A tyrosine sits on one helix of a DUF4158 domain-containing protein from Bacillaceae, offering a binder both a ring to lean on and a hydroxyl for hydrogen bonding. That protein is our target, and our starting point is a 66-residue minibinder.

Target sequence: MPDELKLIQTKRGDTKLGFAVLFKFFQCEARFPYHKNEIPKSLIHYLAKQLFGNSDVFEQYNWTGRTISYHRTEIRNYFGFREVVNKL

Starting binder: MRRYRPSEFAGLSPEEVIEKLAELAENATPDERFFLPDLLIMIFSARGSLSPSIKREAEELIESLQ

Backbone model:
Amino acid sequence: MPDELKLIQTKRGDTKLGFAVLFKFFQCEARFPYHKNEIPKSLIHYLAKQLFGNSDVFEQYNWTGRTISYHRTEIRNYFGFREVVNKL
Amino acid sequence: MRRYRPSEFAGLSPEEVIEKLAELAENATPDERFFLPDLLIMIFSARGSLSPSIKREAEELIESLQ
């Protein structure tokens, strides 16, 4: 199982898709989206299928709350840690 | 294998993007095979309208990485 998939699978069902979307957007763009409308719907749909979930759950993810702030920090740390290891 | 970003493919035609990602997929690690579909989606989402044949090729590539 890929390491990033292991991390995504630790998230609760109601926030798992939102986390996956933030994670993959950051992995590709090296920044977080400024608004949920910036995220391609095809990415949301693909990730929902990959996680065996419903893409409608994405609408339950709170874009202004504490959870997204914790997820952003966690994602930065994940990629920051891996960057350090790759350079050693 | 390094991390790839959508902007690194901005100079390639859709056909060249698919050829390049298929080439990367041939020797991809498990993490890379998991990442490549996300990368393709992000590249093509920035491109506007794509021909039906290009969309089919992209779908076929994504399926091959499952």

Every structure and outcome here comes from computation, not experiment. Each design is compared with the baseline, the best binder so far, and all replacements are in the binder.

## Design 1: positions 62 and 66

If we keep only improvements, do I to P at position 62 and Q to H at position 66 qualify?

Result: They don't; predicted binding falls sharply.

In the baseline, I62 rests against target Y46 and Q66 hydrogen bonds to it. The variant has no reliable pose. Proline may disrupt the binder's third helix, though either replacement could be responsible.

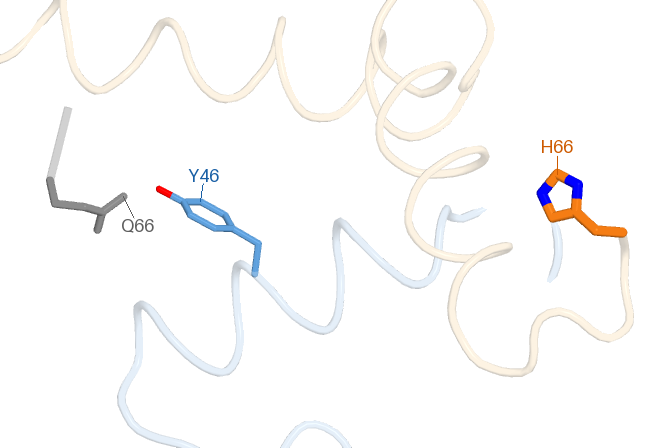
Q to H at position 66, overlaid on the baseline pose near Y46, with the old side chain gray, the new one orange and target residues blue. In every panel, a dashed line is a polar contact in that particular model; the description keeps to bonds found in a majority of the models.

## Design 2: positions 5 and 31

What is the impact of R to M at position 5 and D to I at position 31?

Result: Strongly negative, by prediction.

R5 only grazes target C28 and A30, while D31 sits near the target's acidic D3 and E4. Removing that repulsion looks helpful, yet no convincing complex emerges. Perhaps the aspartate's polarity matters near the start of the binder's second helix.

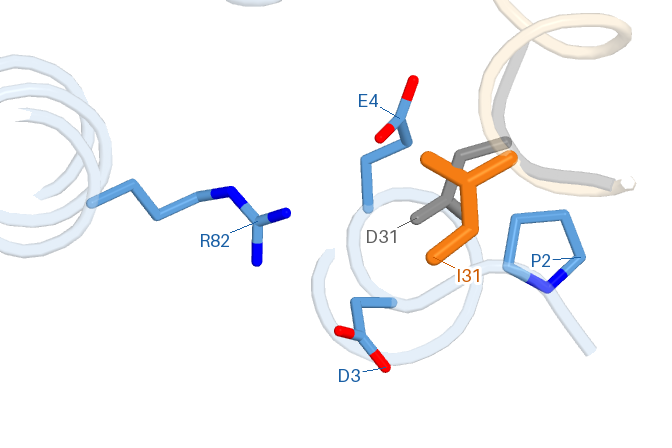
D to I at position 31, overlaid on the baseline pose near target P2, D3 and E4.

## Design 3: positions 20 and 35

With K to R at position 20 and F to N at position 35, does the binder bind more tightly?

Result: Yes, tighter binding is predicted, and this becomes the baseline.

Position 20 has no lasting target contact either way. F35 lies against target Q27 and C28, whereas N35 hydrogen bonds to E4 and K24. A small amide plausibly suits these charged neighbors better than a ring, though it isn't tested alone.

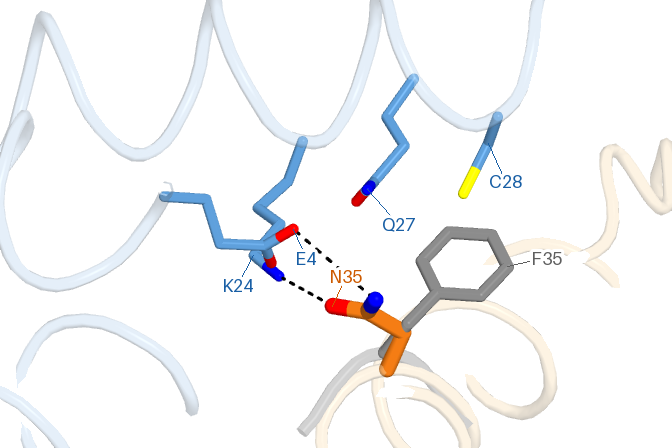
F to N at position 35, with target E4, K24, Q27 and C28.

## Design 4: positions 5 and 38

Are R to E at position 5 and D to F at position 38 deleterious?

Result: No, the pair is predicted to be neutral, so the baseline stays.

F38 gives up a salt bridge to target K24 but adds contact with L43, Y46 and L47. In the loop, E5 only brushes target C28, and both it and P6 lose contact with E29. Gains and losses may cancel.

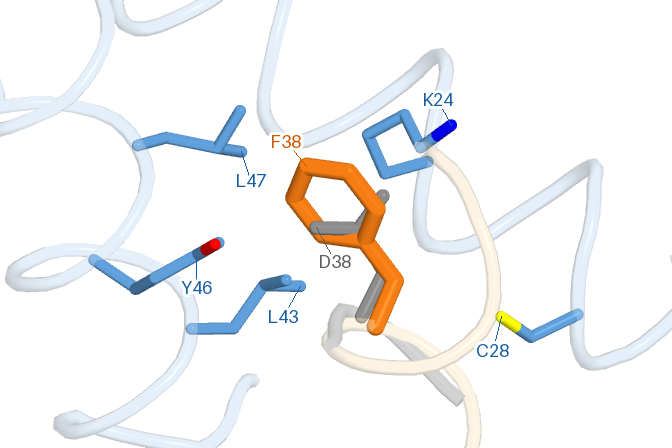
D to F at position 38, with target K24, L43, Y46 and L47.

## Design 5: positions 35 and 66

If we swap in N to Y at position 35 and Q to R at position 66, does the binder hold on differently?

Result: Yes, its predicted hold is much weaker.

The replacements remove the side chains that hydrogen bond to target E4, K24 and Y46, and no dependable pose remains. Restoring a ring at 35 could contribute, but the starting binder accommodates one.

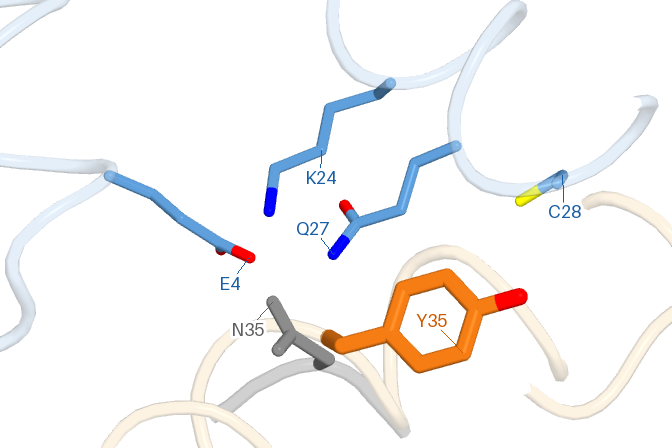
N to Y at position 35, with target E4, K24, Q27 and C28.

## Design 6: positions 6 and 38

Do P to T at position 6 and D to T at position 38 qualify as an improvement?

Result: They do; predicted binding rises, and both join the baseline.

Unlike proline, threonine has a backbone NH. T6 makes a backbone-to-backbone hydrogen bond with target C28 and also hydrogen bonds to E29. T38 trades the K24 salt bridge for contact with target L43 and Y46, still touching K24. Both may help, apparently outweighing the loss of Q66's bond to Y46.

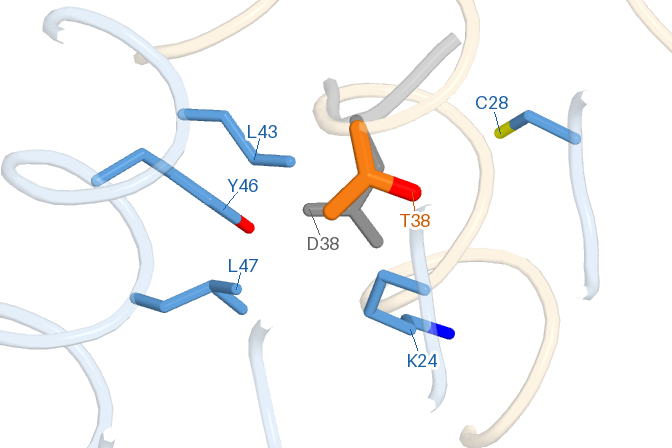
D to T at position 38, with target K24, L43 and Y46.

## Design 7: positions 3 and 37

How do R to I at position 3 and P to A at position 37 affect binding?

Result: Positively, the prediction says, and both carry forward.

R3 forms a salt bridge with target E4 but sits near the like-charged R82. I3 sheds both, keeps contact with F79 and adds Q27. A37 touches target Y46 as proline does, and may steady the second helix. Nearby, F34 gains target Y46, while N35 loses its K24 bond and settles against Q27.

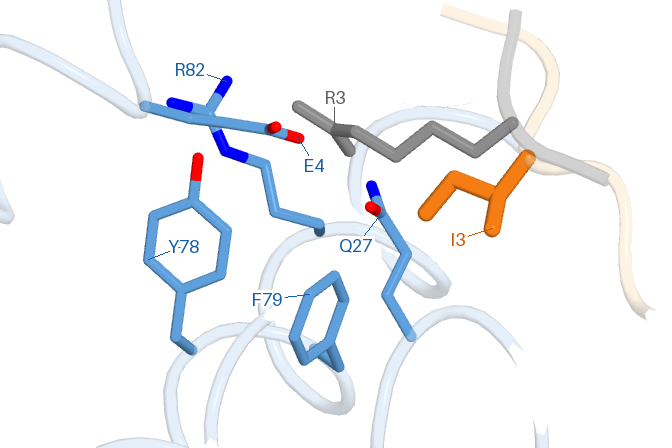
R to I at position 3, with target E4, Q27, F79 and R82.

## Design 8: positions 41 and 66

Do I to W at position 41 and Q to D at position 66 tighten binding?

Result: No; computed binding is weaker.

I41 fits against target S42, L43 and Y46. W41 misses L43, and binder S45 loses its hydrogen bond to S42, suggesting excess bulk. The shorter D66 hardly reaches target Y46 or Q50, Q66's current partners.

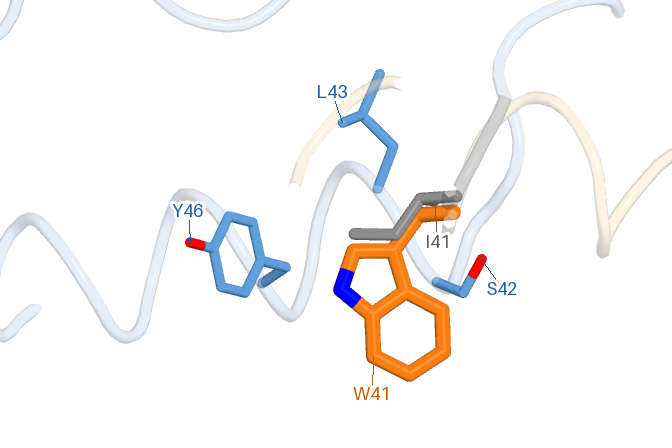
I to W at position 41, with target S42, L43 and Y46.

## Design 9: positions 10 and 25

Do A to K at position 10 and A to G at position 25 harm binding?

Result: No, they are neutral in the model and aren't kept.

Neither position makes steady contact with the target, which probably explains the tolerance. T6 loses some contact with target C28 at no apparent cost.

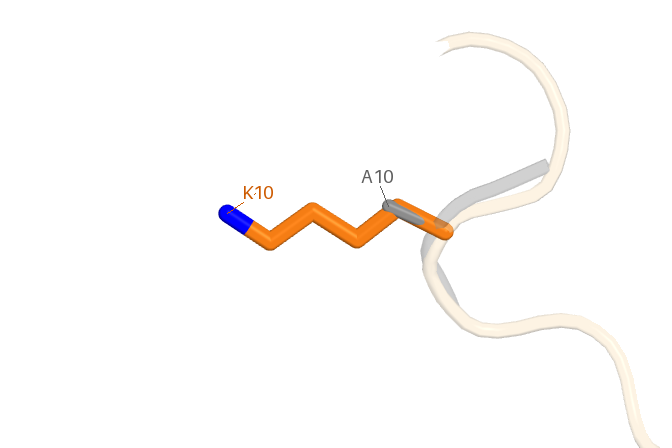
A to K at position 10, with no target residue near enough to draw.

## Design 10: positions 21 and 44

Do L to I at position 21 and F to L at position 44 change the binder's hold?

Result: Not really; the prediction is about the same, and the baseline stands.

Both swaps keep a hydrophobic side chain, and neither position consistently touches the target before or after.

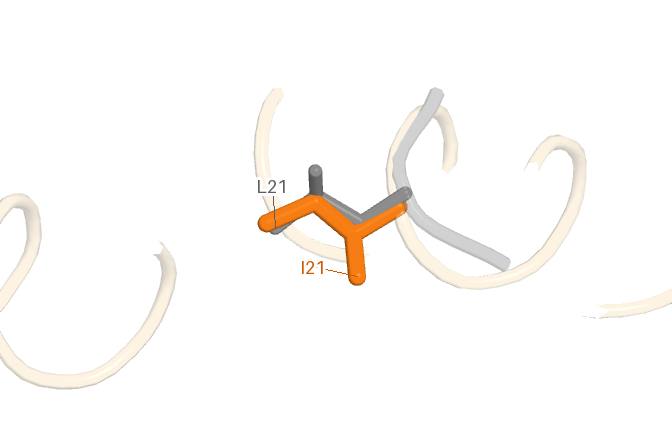
L to I at position 21, with no target residue near enough to draw.

## Design 11: positions 34 and 66

Do F to A at position 34 and Q to L at position 66 earn a place?

Result: They don't; predicted binding drops.

F34 spans target P2, E4, L5, K24, Y46 and L47, while alanine merely skims E4 and K24. L66 still meets target Y46 but cannot hydrogen bond to Q50. Either loss could matter.

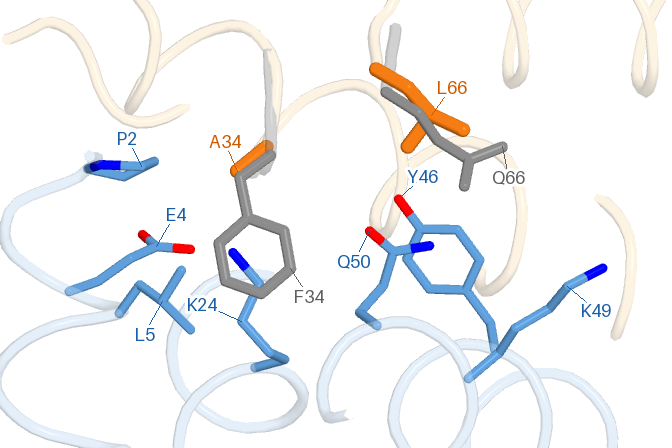
F to A at position 34 and Q to L at position 66, with target L5, K24, Y46 and Q50.

## Design 12: positions 3 and 45

What is the impact of I to R at position 3 and S to A at position 45?

Result: Most likely negligible, by prediction, so neither is kept.

R3 retains target Q27 and F79, and regains both the E4 salt bridge and the unfavorable R82 neighbor. A45 keeps target P40 but loses the S42 hydrogen bond. This hints that design 7 owes more to A37 than to I3, without proving it.

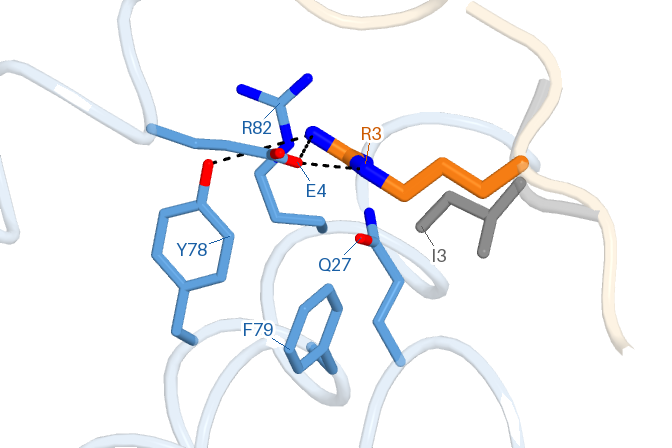
I to R at position 3, with target E4, Q27, F79 and R82.

## Design 13: positions 41 and 42

Does the binder bind more tightly with I to R at position 41 and M to R at position 42?

Result: No; predicted binding is far weaker.

I41 covers target L43 and Y46, and M42 nestles among F25, C28, E29 and P40. With two arginines, the model finds no trustworthy pose. Burying charges on this largely nonpolar surface is probably too costly.

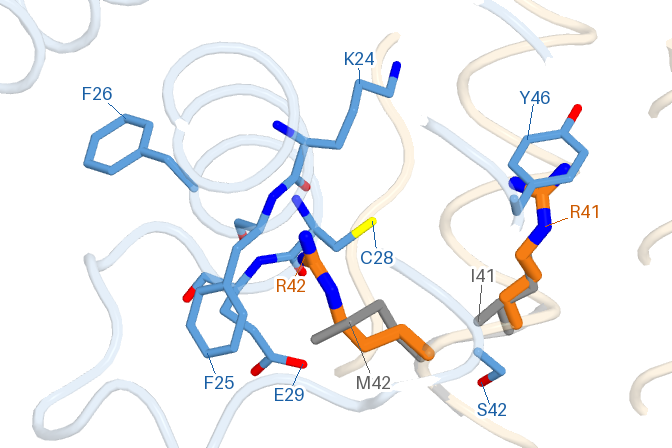
I to R at position 41 and M to R at position 42, overlaid on the baseline pose near target F25, C28, E29 and Y46.

## Design 14: positions 5 and 35

Are R to F at position 5 and N to I at position 35 deleterious?

Result: Yes, they are predicted to weaken binding.

F5 keeps target C28 and A30 and adds Q27, but forfeits R5's salt bridge to E83. I35 adds contact with target E4, while binder D31 loses its hydrogen bond to that residue's backbone. The extra nonpolar contact seems a poor trade.

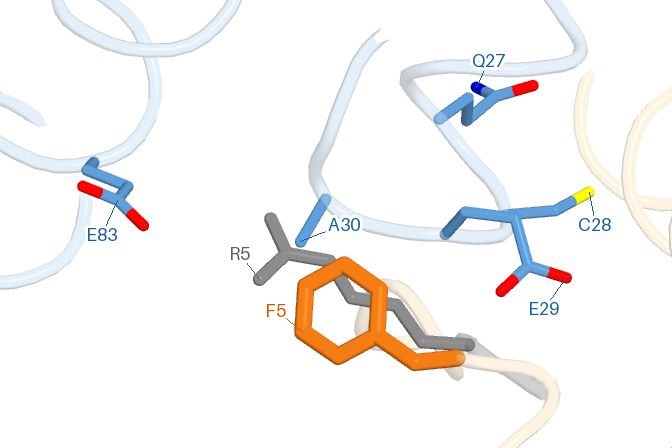
R to F at position 5, with target Q27, C28, A30 and E83.

## Design 15: positions 34 and 35

If we swap in F to L at position 34 and N to G at position 35, does the hold change?

Result: Not really; computed binding is similar, and the baseline remains.

Of F34's partners, L34 keeps only target L5, and G35 scarcely meets K24 and Q27. The contacts don't explain why so much can be lost so cheaply.

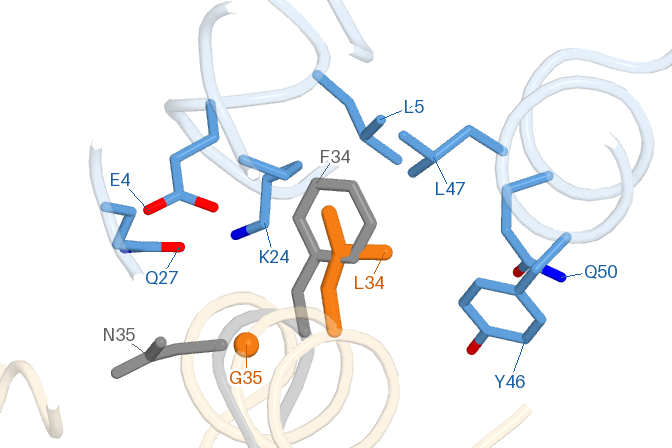
F to L at position 34 and N to G at position 35, with target L5, K24, Q27 and Y46.

## Design 16: positions 31 and 35

Are D to F at position 31 and N to L at position 35 worth keeping?

Result: They aren't; predicted binding falls steeply.

Despite the like charges, D31 hydrogen bonds to the backbone of target D3 and E4, probably capping that helix. F31 touches P2 and E4 but cannot make those bonds, which would also fit design 2. L35 keeps target Q27, while F34 loses P2 and E4.

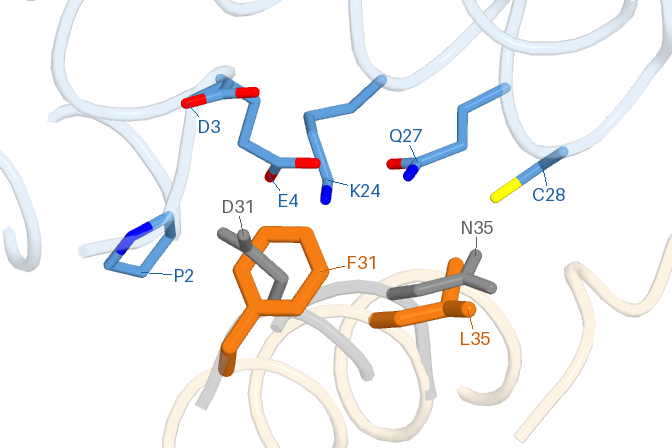
D to F at position 31 and N to L at position 35, with target P2, D3, E4 and Q27.

## Design 17: positions 34 and 37

How do F to M at position 34 and A to I at position 37 affect binding?

Result: Negatively, according to the model.

M34 makes only glancing contacts where the ring sits snugly. I37 still meets target Y46, but binder I62 no longer does, and D31 loses its bond to the target's E4 backbone. Added bulk at 37 may shift the fit.

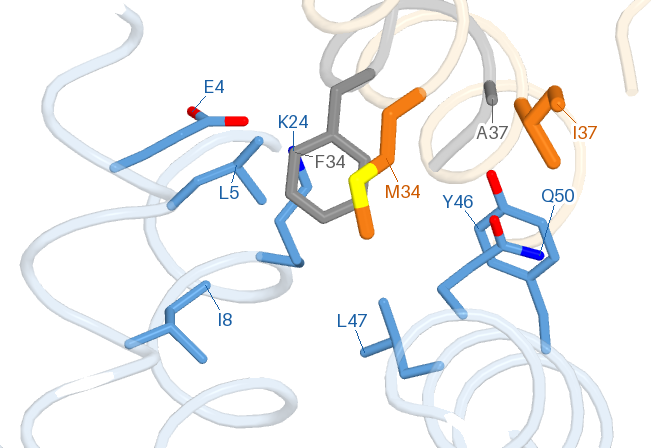
F to M at position 34 and A to I at position 37, with target E4, K24, Y46 and L47.

## Design 18: positions 3 and 62

Do I to V at position 3 and I to N at position 62 give tighter binding?

Result: No; binding is expected to weaken.

V3 keeps target Q27 but falls short of F79, and polar N62 hardly touches Y46. Each gives up contact with an aromatic ring, a plausible reason for the decline.

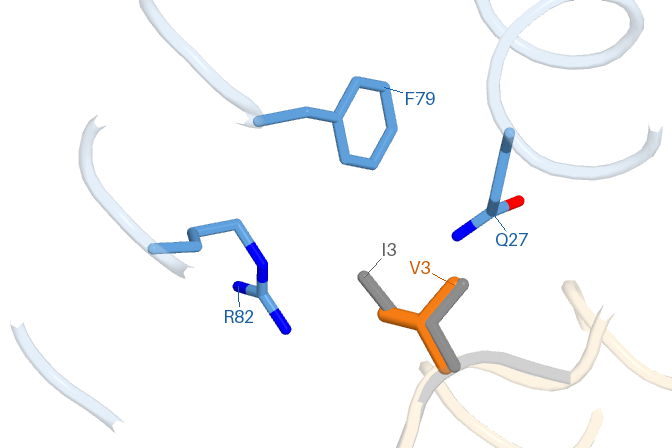
I to V at position 3, with target Q27, F79 and R82.

## Design 19: positions 6 and 34

Are T to V at position 6 and F to W at position 34 harmful?

Result: Yes, predicted binding suffers.

V6 preserves the backbone bond to target C28 but lacks a hydroxyl for E29. W34 keeps all of F34's partners and adds target I8, yet A37 loses Y46 and I3 loses Q27. The missing hydroxyl or the larger ring could be responsible.

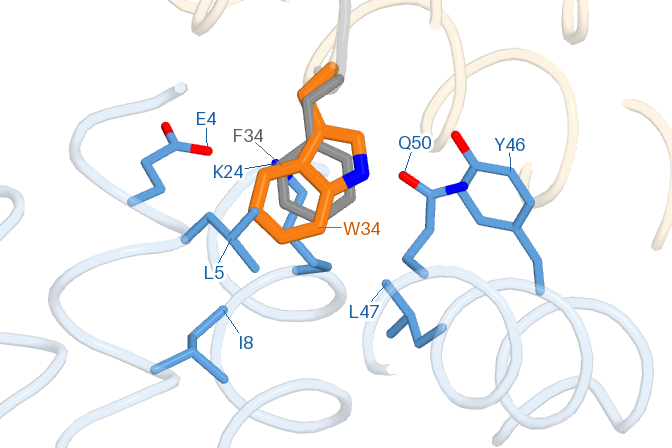
F to W at position 34, with target L5, I8, K24 and Y46.

## What the predictions favor

The best binder is design 7, which is predicted to bind far better than the start and has a confidently modelled interface. It carries I3, T6, R20, N35, A37 and T38.

Final binder: MRIYRTSEFAGLSPEEVIERLAELAENATPDERFNLATLLIMIFSARGSLSPSIKREAEELIESLQ

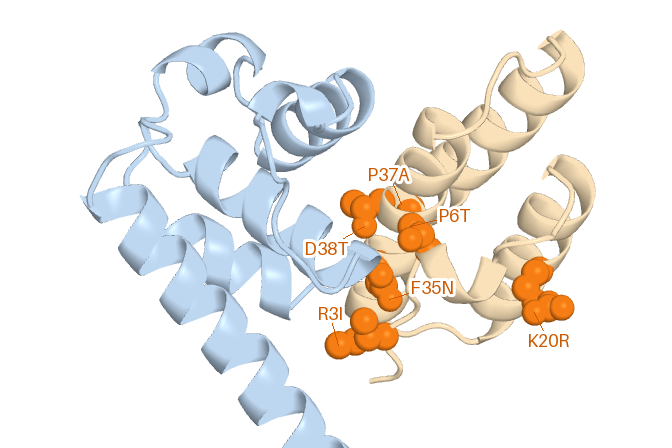
The final complex, with the target pale blue, the binder pale orange and side chains that differ from the start as orange spheres.

Because replacements come in pairs, each position's preference is an inference. The binder's second helix carries most of the interface. The predictions favor hydrophobic I41 and M42 against the patch formed by target F25, P40, L43 and Y46, with compact A37 and T38 beside Y46. Phenylalanine at 34 spans target L5, K24 and L47, although leucine is tolerated alongside G35. Binder I62 and Q66 complete the cover over Y46.

At the edges, the predictions favor D31 against the target's D3 and E4 backbone, a small or polar residue at 35, T6 bonding to target C28 and E29, and R5 near target E83. Position 3 suits a side chain long enough to reach target F79.

They argue against arginines at 41 and 42 together, hydrophobic replacements for D31, proline in the third helix, and extra bulk at 34, 35, 37 or 41.